The target is the bacterial small ribosomal subunit protein uS8.

Target sequence: MTDPIADFLTRIRNATTAQHRWVEIPASKLKARIALILKTKGYIKDFILVEDGKQGMLRLYLKYLSDGRLEFSQPHRGY

Starting nanobody binder, numbered sequentially along the chain: DVQLVESGGGLVQPGGSLRLSCAASGDTSRIWSSGWYRQAPGKQRELVATIVIGDVKEYADSVKGRFTISRDNAKNTVYLQMNSLRPEDTAVYYCNARATISYYDQEEYWGQGTLVTVSS

Here is the predicted structure of the unmutated complex.
């Protein structure tokens, strides 16, 4: 059983371990909802839709603390 | 190029309702995000509601449950239904749209604003 939310969050976590400035994932309504929530709650800087001639890619710009630690890596109850 | 025109603002008593409209013209086919922002005198512009990729919607905490964003694709128009209005909702409301121009290039468009005044 694959949980697409868990997979999405894992991709973000792996990108933050590598200290990437952004992560790209194939666009979908579910992933756009997650990205919008993350932006609204302040866990990412922004996201955009990148045209690739198909369904598009969501590029999420990651947010780090001043010491280089990822804001998103802080523990939260629930997700 | 995209042009946005807001309408529907006005004076309303507390507890009342207004519906704002944002009509888009020009090359609207690449718009992927639309939203409403507001700016009260002396304050910074703040996000009110966003609609992206069809029906994916999110709201500022201060308006959740009272405001609803929606889209009519046939008319290229985005609406903001504002219910249970309060004096603190008084502001100029701006429509916003974001479009993908090319692979990584984005354009952001703003309307000129429509005034909403909530007062007795």
């Amino acid at each position: 059983m694959t949980d697409p939310i868990a997979d999405f969050l894992t991709r973000i976590r792996n990108a933050t371990t590598a200290q990437h400035r952004w992560v790209e994932i194939p666009a979908s309504k579910l992933k756009a909802r997650i990205a919008l929530i993350l932006k609204t709650k302040g866990y990412i800087k922004d996201f955009i839709l990148v045209e690739d001639g198909k369904q598009g890619m969501l590029r999420l710009y990651l947010k780090y603390l001043s010491d280089g630690r990822l804001e998103f890596s802080q523990p939260h109850r629930g997700y | 190029d995209v042009q946005l025109v807001e309408s529907g603002g006005g004076l309303v008593q507390p507890g009342g309702s207004l519906r704002l409209s944002c009509a888009a013209s020009g090359d609207t086919s690449r718009i992927w995000s639309s939203g409403w922002y507001r700016q009260a005198p002396g304050k910074q512009r703040e996000l009110v509601a966003t609609i992206v990729i069809g029906d994916v919607k999110e709201y500022a905490d201060s308006v959740k449950g009272r405001f609803t964003i929606s889209r009519d694709n046939a008319k290229n128009t985005v609406y903001l239904q504002m219910n249970s209005l309060r004096p603190e909702d008084t502001a100029v409301y701006y429509c916003n749209a974001r479009a993908t121009i090319s692979y990584y290039d984005q354009e952001e468009y703003w309307g000129q604003g429509t005034l909403v005044t909530v007062s007795s």

Every structure and effect described here comes from a computed prediction of the interface, not from a measurement.

Problem: What does tryptophan in place of Val56, in the binder's CDR2, do?

Solution: Computed binding goes down. Neither the starting design nor this variant has a reliably predicted position on the target, so contacts cannot explain the loss.

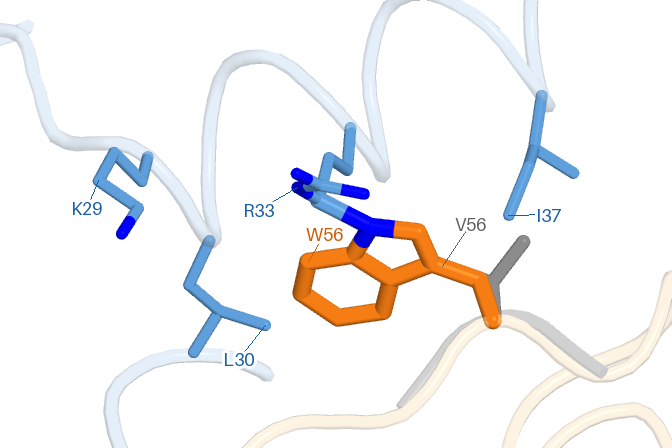
Tryptophan (new, orange) in place of Val56 (old, gray), overlaid near target Lys29, Arg33 and Ile37 (blue). In every panel, a dashed line is a polar contact in that particular model; a bond that most other predictions lack is treated as absent in the text.

Problem: How does the starting design fare with leucine in place of Trp32 in CDR1, plus leucine in place of Arg98 and tryptophan in place of Tyr104 in CDR3?

Solution: Together they are expected to hurt. The binder's placement stays uncertain, and no single mutation can be blamed.

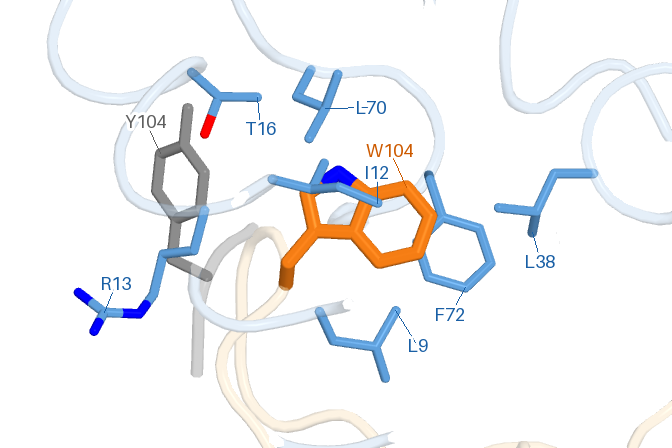
Tryptophan in place of Tyr104, near target Leu9, Ile12 and Phe72.

Problem: What about arginine in place of Glu58 in CDR2?

Solution: The modelled interface deteriorates, so the starting design stays. The charge is reversed, but no trustworthy arrangement of the complex shows whether that is the cause.

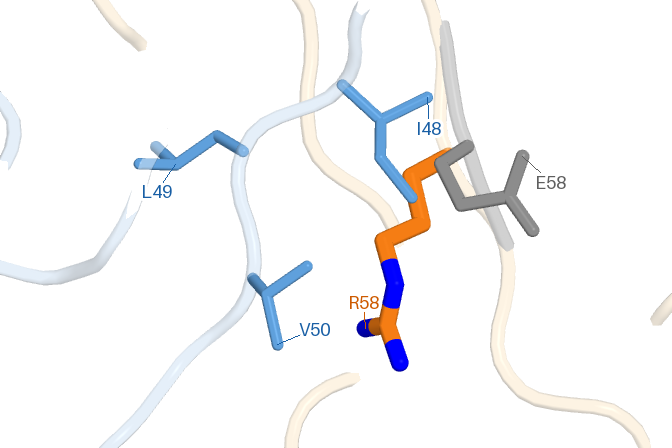
Arginine in place of Glu58, beside target Ile48, Leu49 and Val50.

Problem: What follows from isoleucine in place of Lys57 in CDR2?

Solution: Computed binding goes up, making this the best design so far. The binder now takes a defined position, with a backbone hydrogen bond between its Ile57 and the target's helical Arg33. That bond does not directly explain the preference for isoleucine, though a branched, uncharged side chain may favor a suitable local shape.

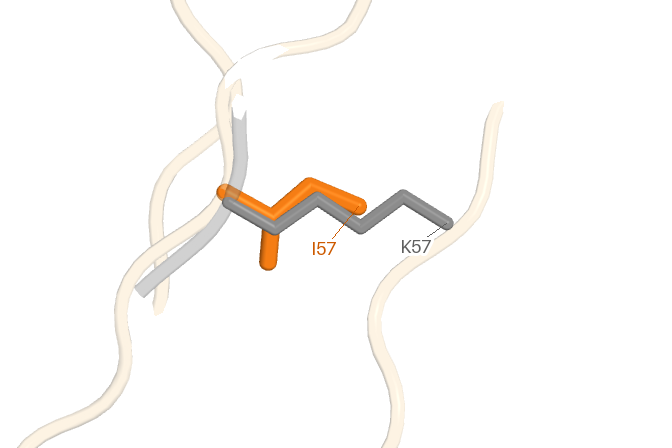
Isoleucine in place of Lys57, with no target residue close enough to draw.

Problem: With Ile57 kept, what does tyrosine in place of Arg98 in CDR3 do?

Solution: It is predicted to destabilize the complex greatly. Although close to the target's positive Lys39, Arg98 forms a salt bridge with target Asp46 and a hydrogen bond to the backbone of target Phe47. Neutral tyrosine cannot replace the salt bridge, which may be why the binder loses its defined position.

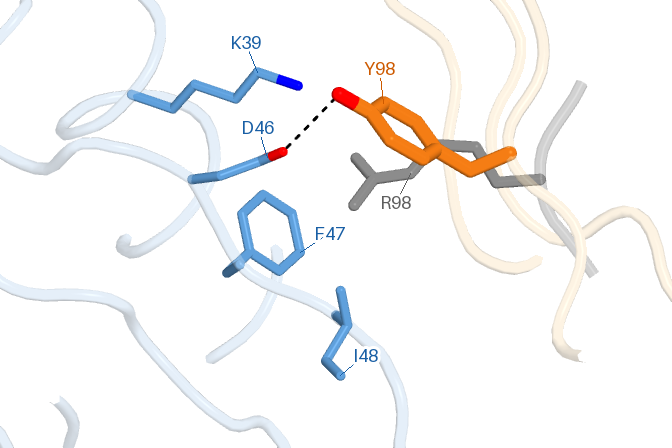
Tyrosine in place of Arg98, near target Lys39, Asp46 and Phe47.

Problem: How does valine in place of Trp32 in CDR1 fare?

Solution: Computed binding drops sharply. The tryptophan lies against Phe47, Ile48 and Leu49 on a target strand. Valine is also hydrophobic but probably too small to cover that surface, and the docking becomes uncertain.

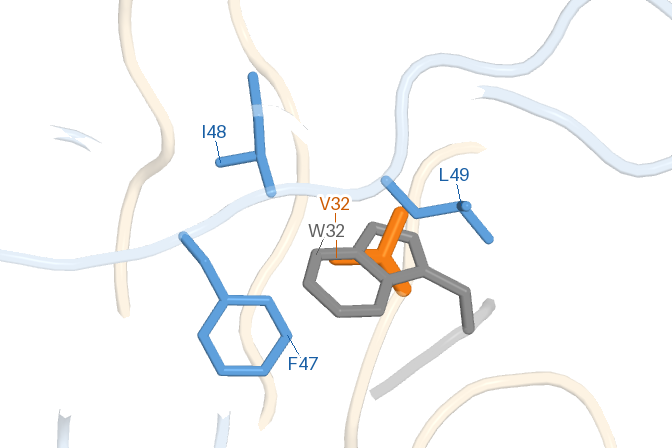
Valine in place of Trp32, beside target Phe47, Ile48 and Leu49.

Problem: What if one step puts serine in place of Asp55 in CDR2, with glycine in place of Arg98 and alanine in place of Tyr103 in CDR3?

Solution: The modelled interface deteriorates badly, leaving no dependable binding position. The step removes Asp55's salt bridge to target Lys29, Arg98's bonds to target Asp46 and Phe47, and Tyr103's ring against target Val50. Their shares of the loss cannot be separated.

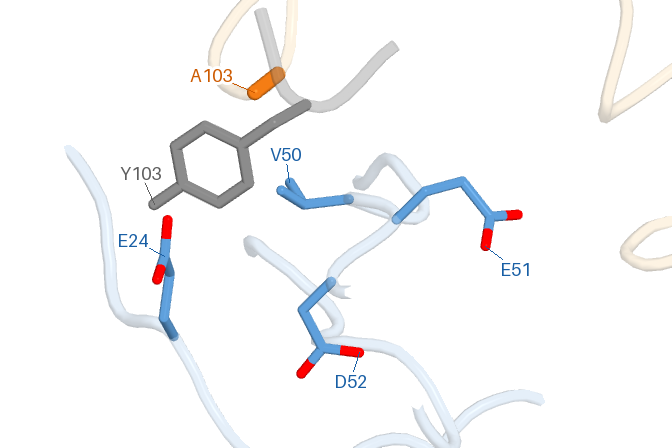
Alanine in place of Tyr103, near target Val50 and Glu51.

Problem: What does tryptophan in place of Asp55 in CDR2 do alone?

Solution: This mutation is expected to hurt. A bulky neutral ring replaces the carboxylate paired with target Lys29, and the binder can no longer be placed reliably. Losing that charge pair may contribute.

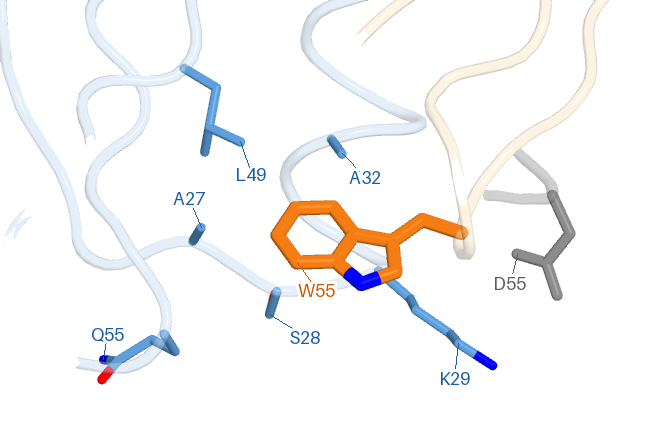
Tryptophan in place of Asp55, near target Ser28, Lys29 and Ala32.

Problem: And leucine in place of the same Asp55?

Solution: Computed binding goes down again. Leucine rests against target Ser28 and Ala32 but gives up the salt bridge to target Lys29. Elsewhere, binder Ile53, Glu58 and Asp61 lose their respective contacts with target Ala32, Thr40 and Lys41, suggesting a shift that costs more than the new packing returns.

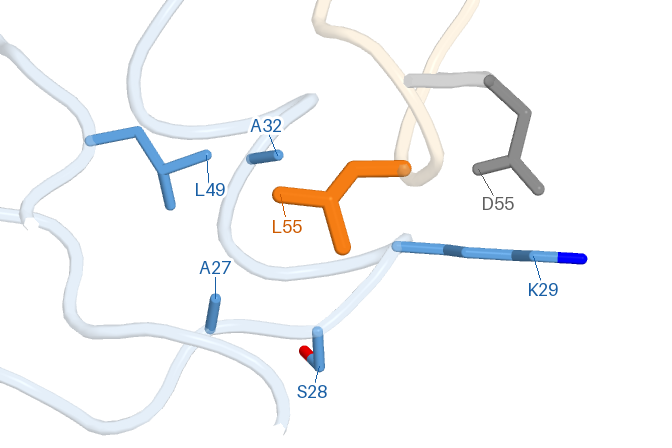
Leucine in place of Asp55, near target Ser28, Lys29 and Ala32.

Problem: What happens with glutamate in place of Val56 in CDR2?

Solution: The complex is predicted to be much less stable. Valine nestles against the target's helical Lys29, Ala32 and Arg33, whereas the variant has no clear docking position. Despite the positive charges nearby, this spot seems to suit compact nonpolar packing, perhaps against the alanine and the carbon stems of its neighbors.

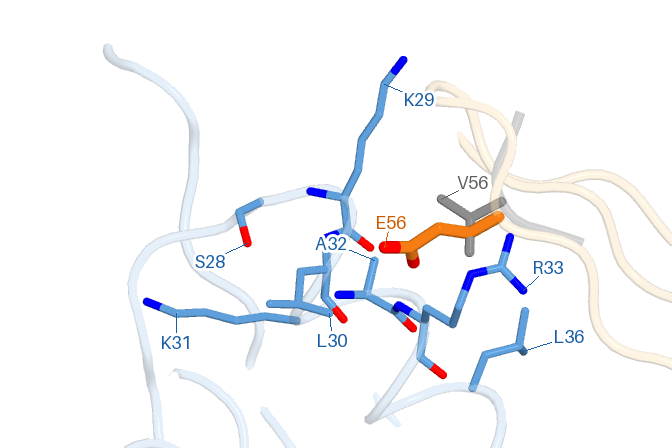
Glutamate in place of Val56, overlaid near target Lys29, Ala32 and Arg33.

Problem: What is the effect of valine in place of Arg98 in CDR3?

Solution: Computed binding falls steeply, and the binder's placement becomes doubtful. Valine's side chain can neither pair with target Asp46 nor donate a hydrogen bond to the target backbone. Since large tyrosine also fares poorly, arginine's charge and reach probably matter more than bulk.

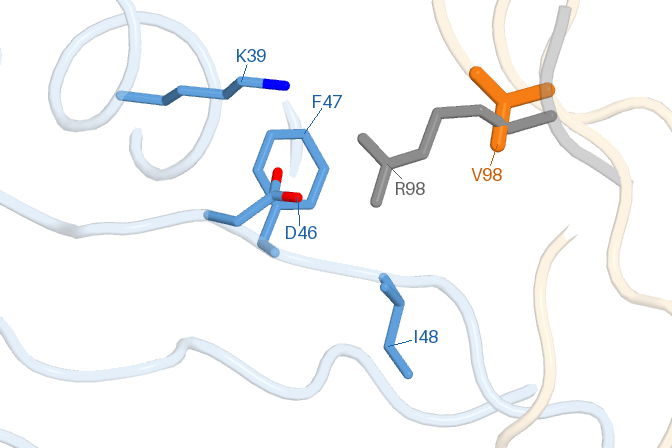
Valine in place of Arg98, near target Lys39, Asp46 and Phe47.

Problem: How does arginine in place of Tyr103 in CDR3 fare?

Solution: The modelled interface improves, and Arg103 joins Ile57 in the best design so far. Arginine keeps tyrosine's contact with target Val50 and adds a hydrogen bond between its own backbone and that of target Glu51. Binder Tyr104 also settles against target Val50 and Arg59, so the gain may reflect a better seated loop.

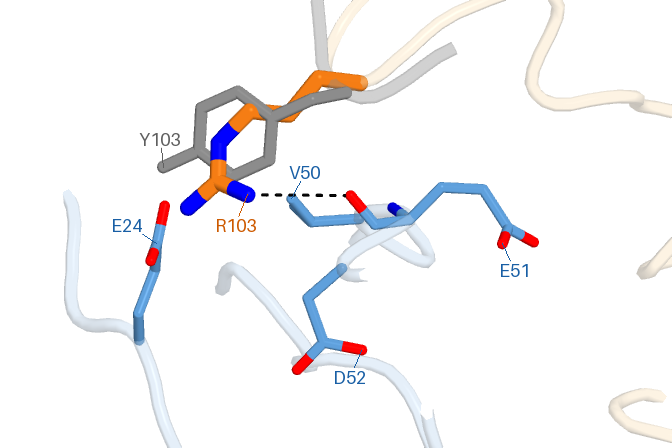
Arginine in place of Tyr103, near target Glu24, Val50 and Glu51.

Problem: What comes of asparagine in place of Trp32 in CDR1, aspartate in place of Val52 in CDR2 and tyrosine in place of Thr100 in CDR3?

Solution: This step is expected to hurt severely, and no convincing docking remains. Beforehand, Trp32 covers the target's hydrophobic strand, Val52 meets target Leu36 and Phe47, and Thr100 touches target Glu51 while hydrogen bonding to the backbone of target Leu49. Polar groups facing a nonpolar patch are a plausible cause, but the mutations are not tested separately.

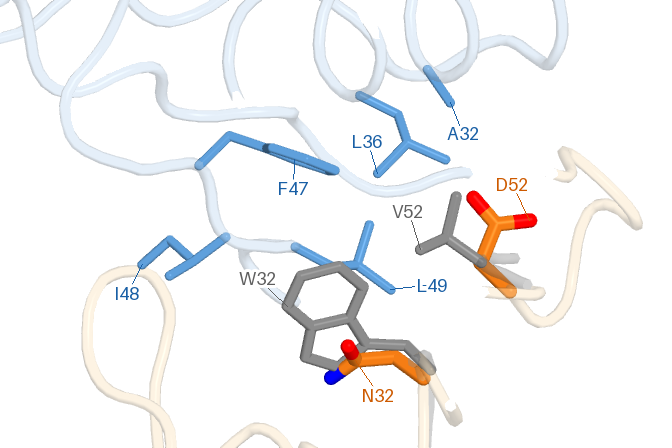
Aspartate in place of Val52 and asparagine in place of Trp32, overlaid near target Leu36, Phe47 and Leu49.

Problem: What does phenylalanine in place of Gly54 in CDR2 do?

Solution: It is predicted to stabilize the complex and is carried forward. Glycine has no lasting target contact, while the ring lies against target Ala27, Ser28 and Lys29, where a loop meets a helix. Binder Ile53 also gains contact with target Leu49. The added packing apparently outweighs losing both Asp55's salt bridge to target Lys29 and Arg103's backbone bond to target Glu51.

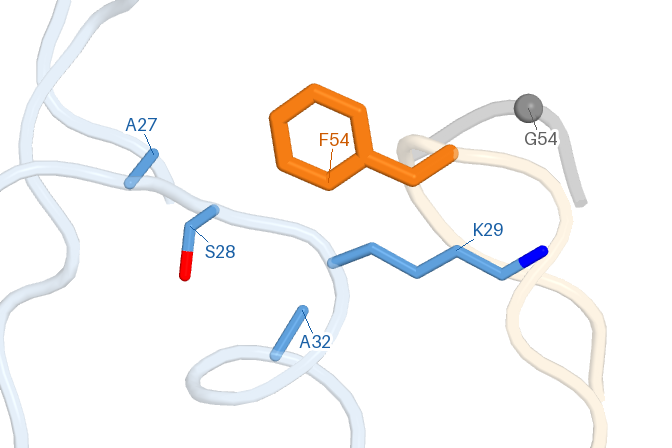
Phenylalanine in place of Gly54, beside target Ala27, Ser28 and Lys29.

Problem: What about glycine in place of Tyr104 in CDR3?

Solution: Computed binding is essentially unchanged, and tyrosine stays. Its ring leans on target Val50 and Arg59, while glycine only grazes target Ile48 and Val50. That packing seems to add little overall.

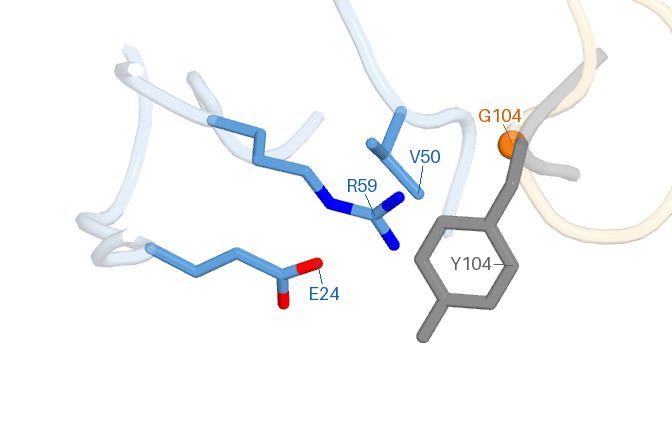
Glycine in place of Tyr104, near target Glu24, Val50 and Arg59.

Problem: And phenylalanine in place of the same Tyr104?

Solution: The modelled interface holds about level, so the best design so far keeps tyrosine. Without the hydroxyl, the ring leaves target Val50 and merely brushes target Arg59, again suggesting a tolerant position.

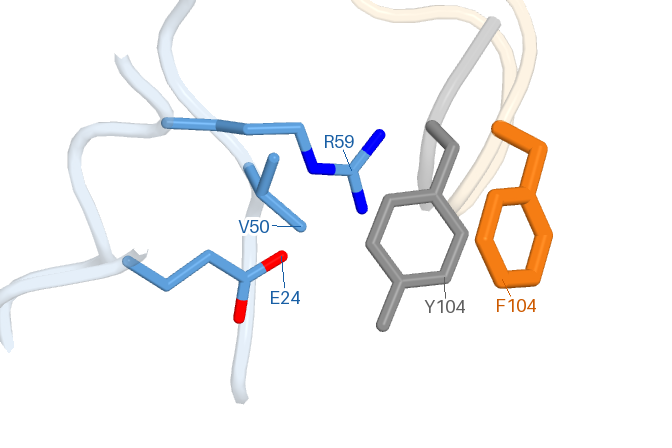
Phenylalanine in place of Tyr104, near target Glu24, Val50 and Arg59.

Problem: What results from isoleucine in place of Val52 and glycine in place of Glu58 in CDR2, with lysine in place of Ser102 in CDR3?

Solution: Computed binding goes up, and all three are kept. Val52 at this stage contacts only target Leu36, while the larger isoleucine also reaches target Ala32 and Phe47. Glu58 rests on target Leu36 and Thr40, whereas glycine scarcely reaches that leucine. Neither residue at binder position 102 holds a target contact, but binder Arg103 regains its backbone bond with target Glu51. Fuller hydrophobic packing may contribute, though no mutation can be credited alone.

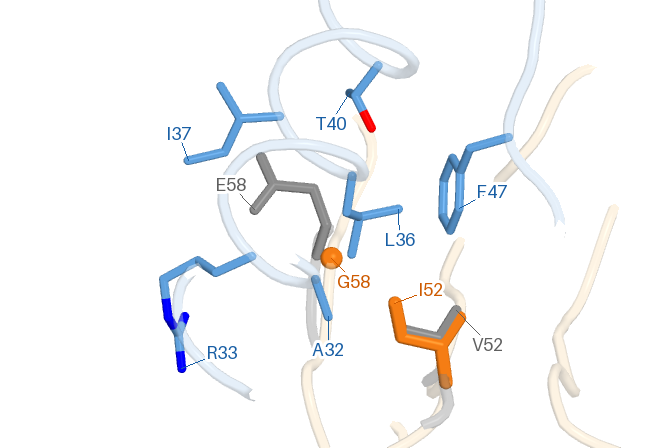
Isoleucine in place of Val52 and glycine in place of Glu58, near target Ala32, Leu36, Thr40 and Phe47.

The best design overall carries Ile52, Phe54, Ile57, Gly58, Lys102 and Arg103. Its computed binding is far better than the starting design's, and its interface is predicted with moderate confidence.

Final sequence: DVQLVESGGGLVQPGGSLRLSCAASGDTSRIWSSGWYRQAPGKQRELVATIIIFDVIGYADSVKGRFTISRDNAKNTVYLQMNSLRPEDTAVYYCNARATIKRYDQEEYWGQGTLVTVSS

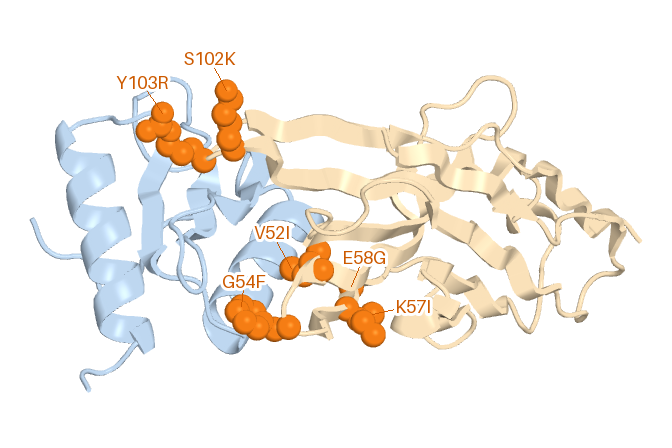
The whole final complex, with the target pale blue, the binder pale orange and side chains that differ from the start as orange spheres.

The predictions favor a binder that covers the nonpolar surface formed by the target's helical Ala32 and Leu36 and its strand from Phe47 to Leu49. On the binder, that means a large aromatic at 32, aliphatic side chains at 52 and 53, a compact nonpolar one at 56, and a ring at 54 reaching the adjoining target loop. Isoleucine is preferred to lysine at 57, perhaps for its effect on local shape.

Around this patch, the predictions favor binder Arg98 paired with target Asp46, and arginine over tyrosine at 103. Binder Thr100 and Gln106 hydrogen bond to the backbone of target Leu49, while binder Arg30 and Asp61 form salt bridges with target Glu51 and Lys41, respectively, though none of these is tested alone. Binder position 104 appears forgiving. The modelled outcomes argue against shrinking Trp32, replacing Arg98 with a neutral residue, putting a negative charge at 56, or trading Asp55 for a bulky hydrophobic residue while it pairs with target Lys29.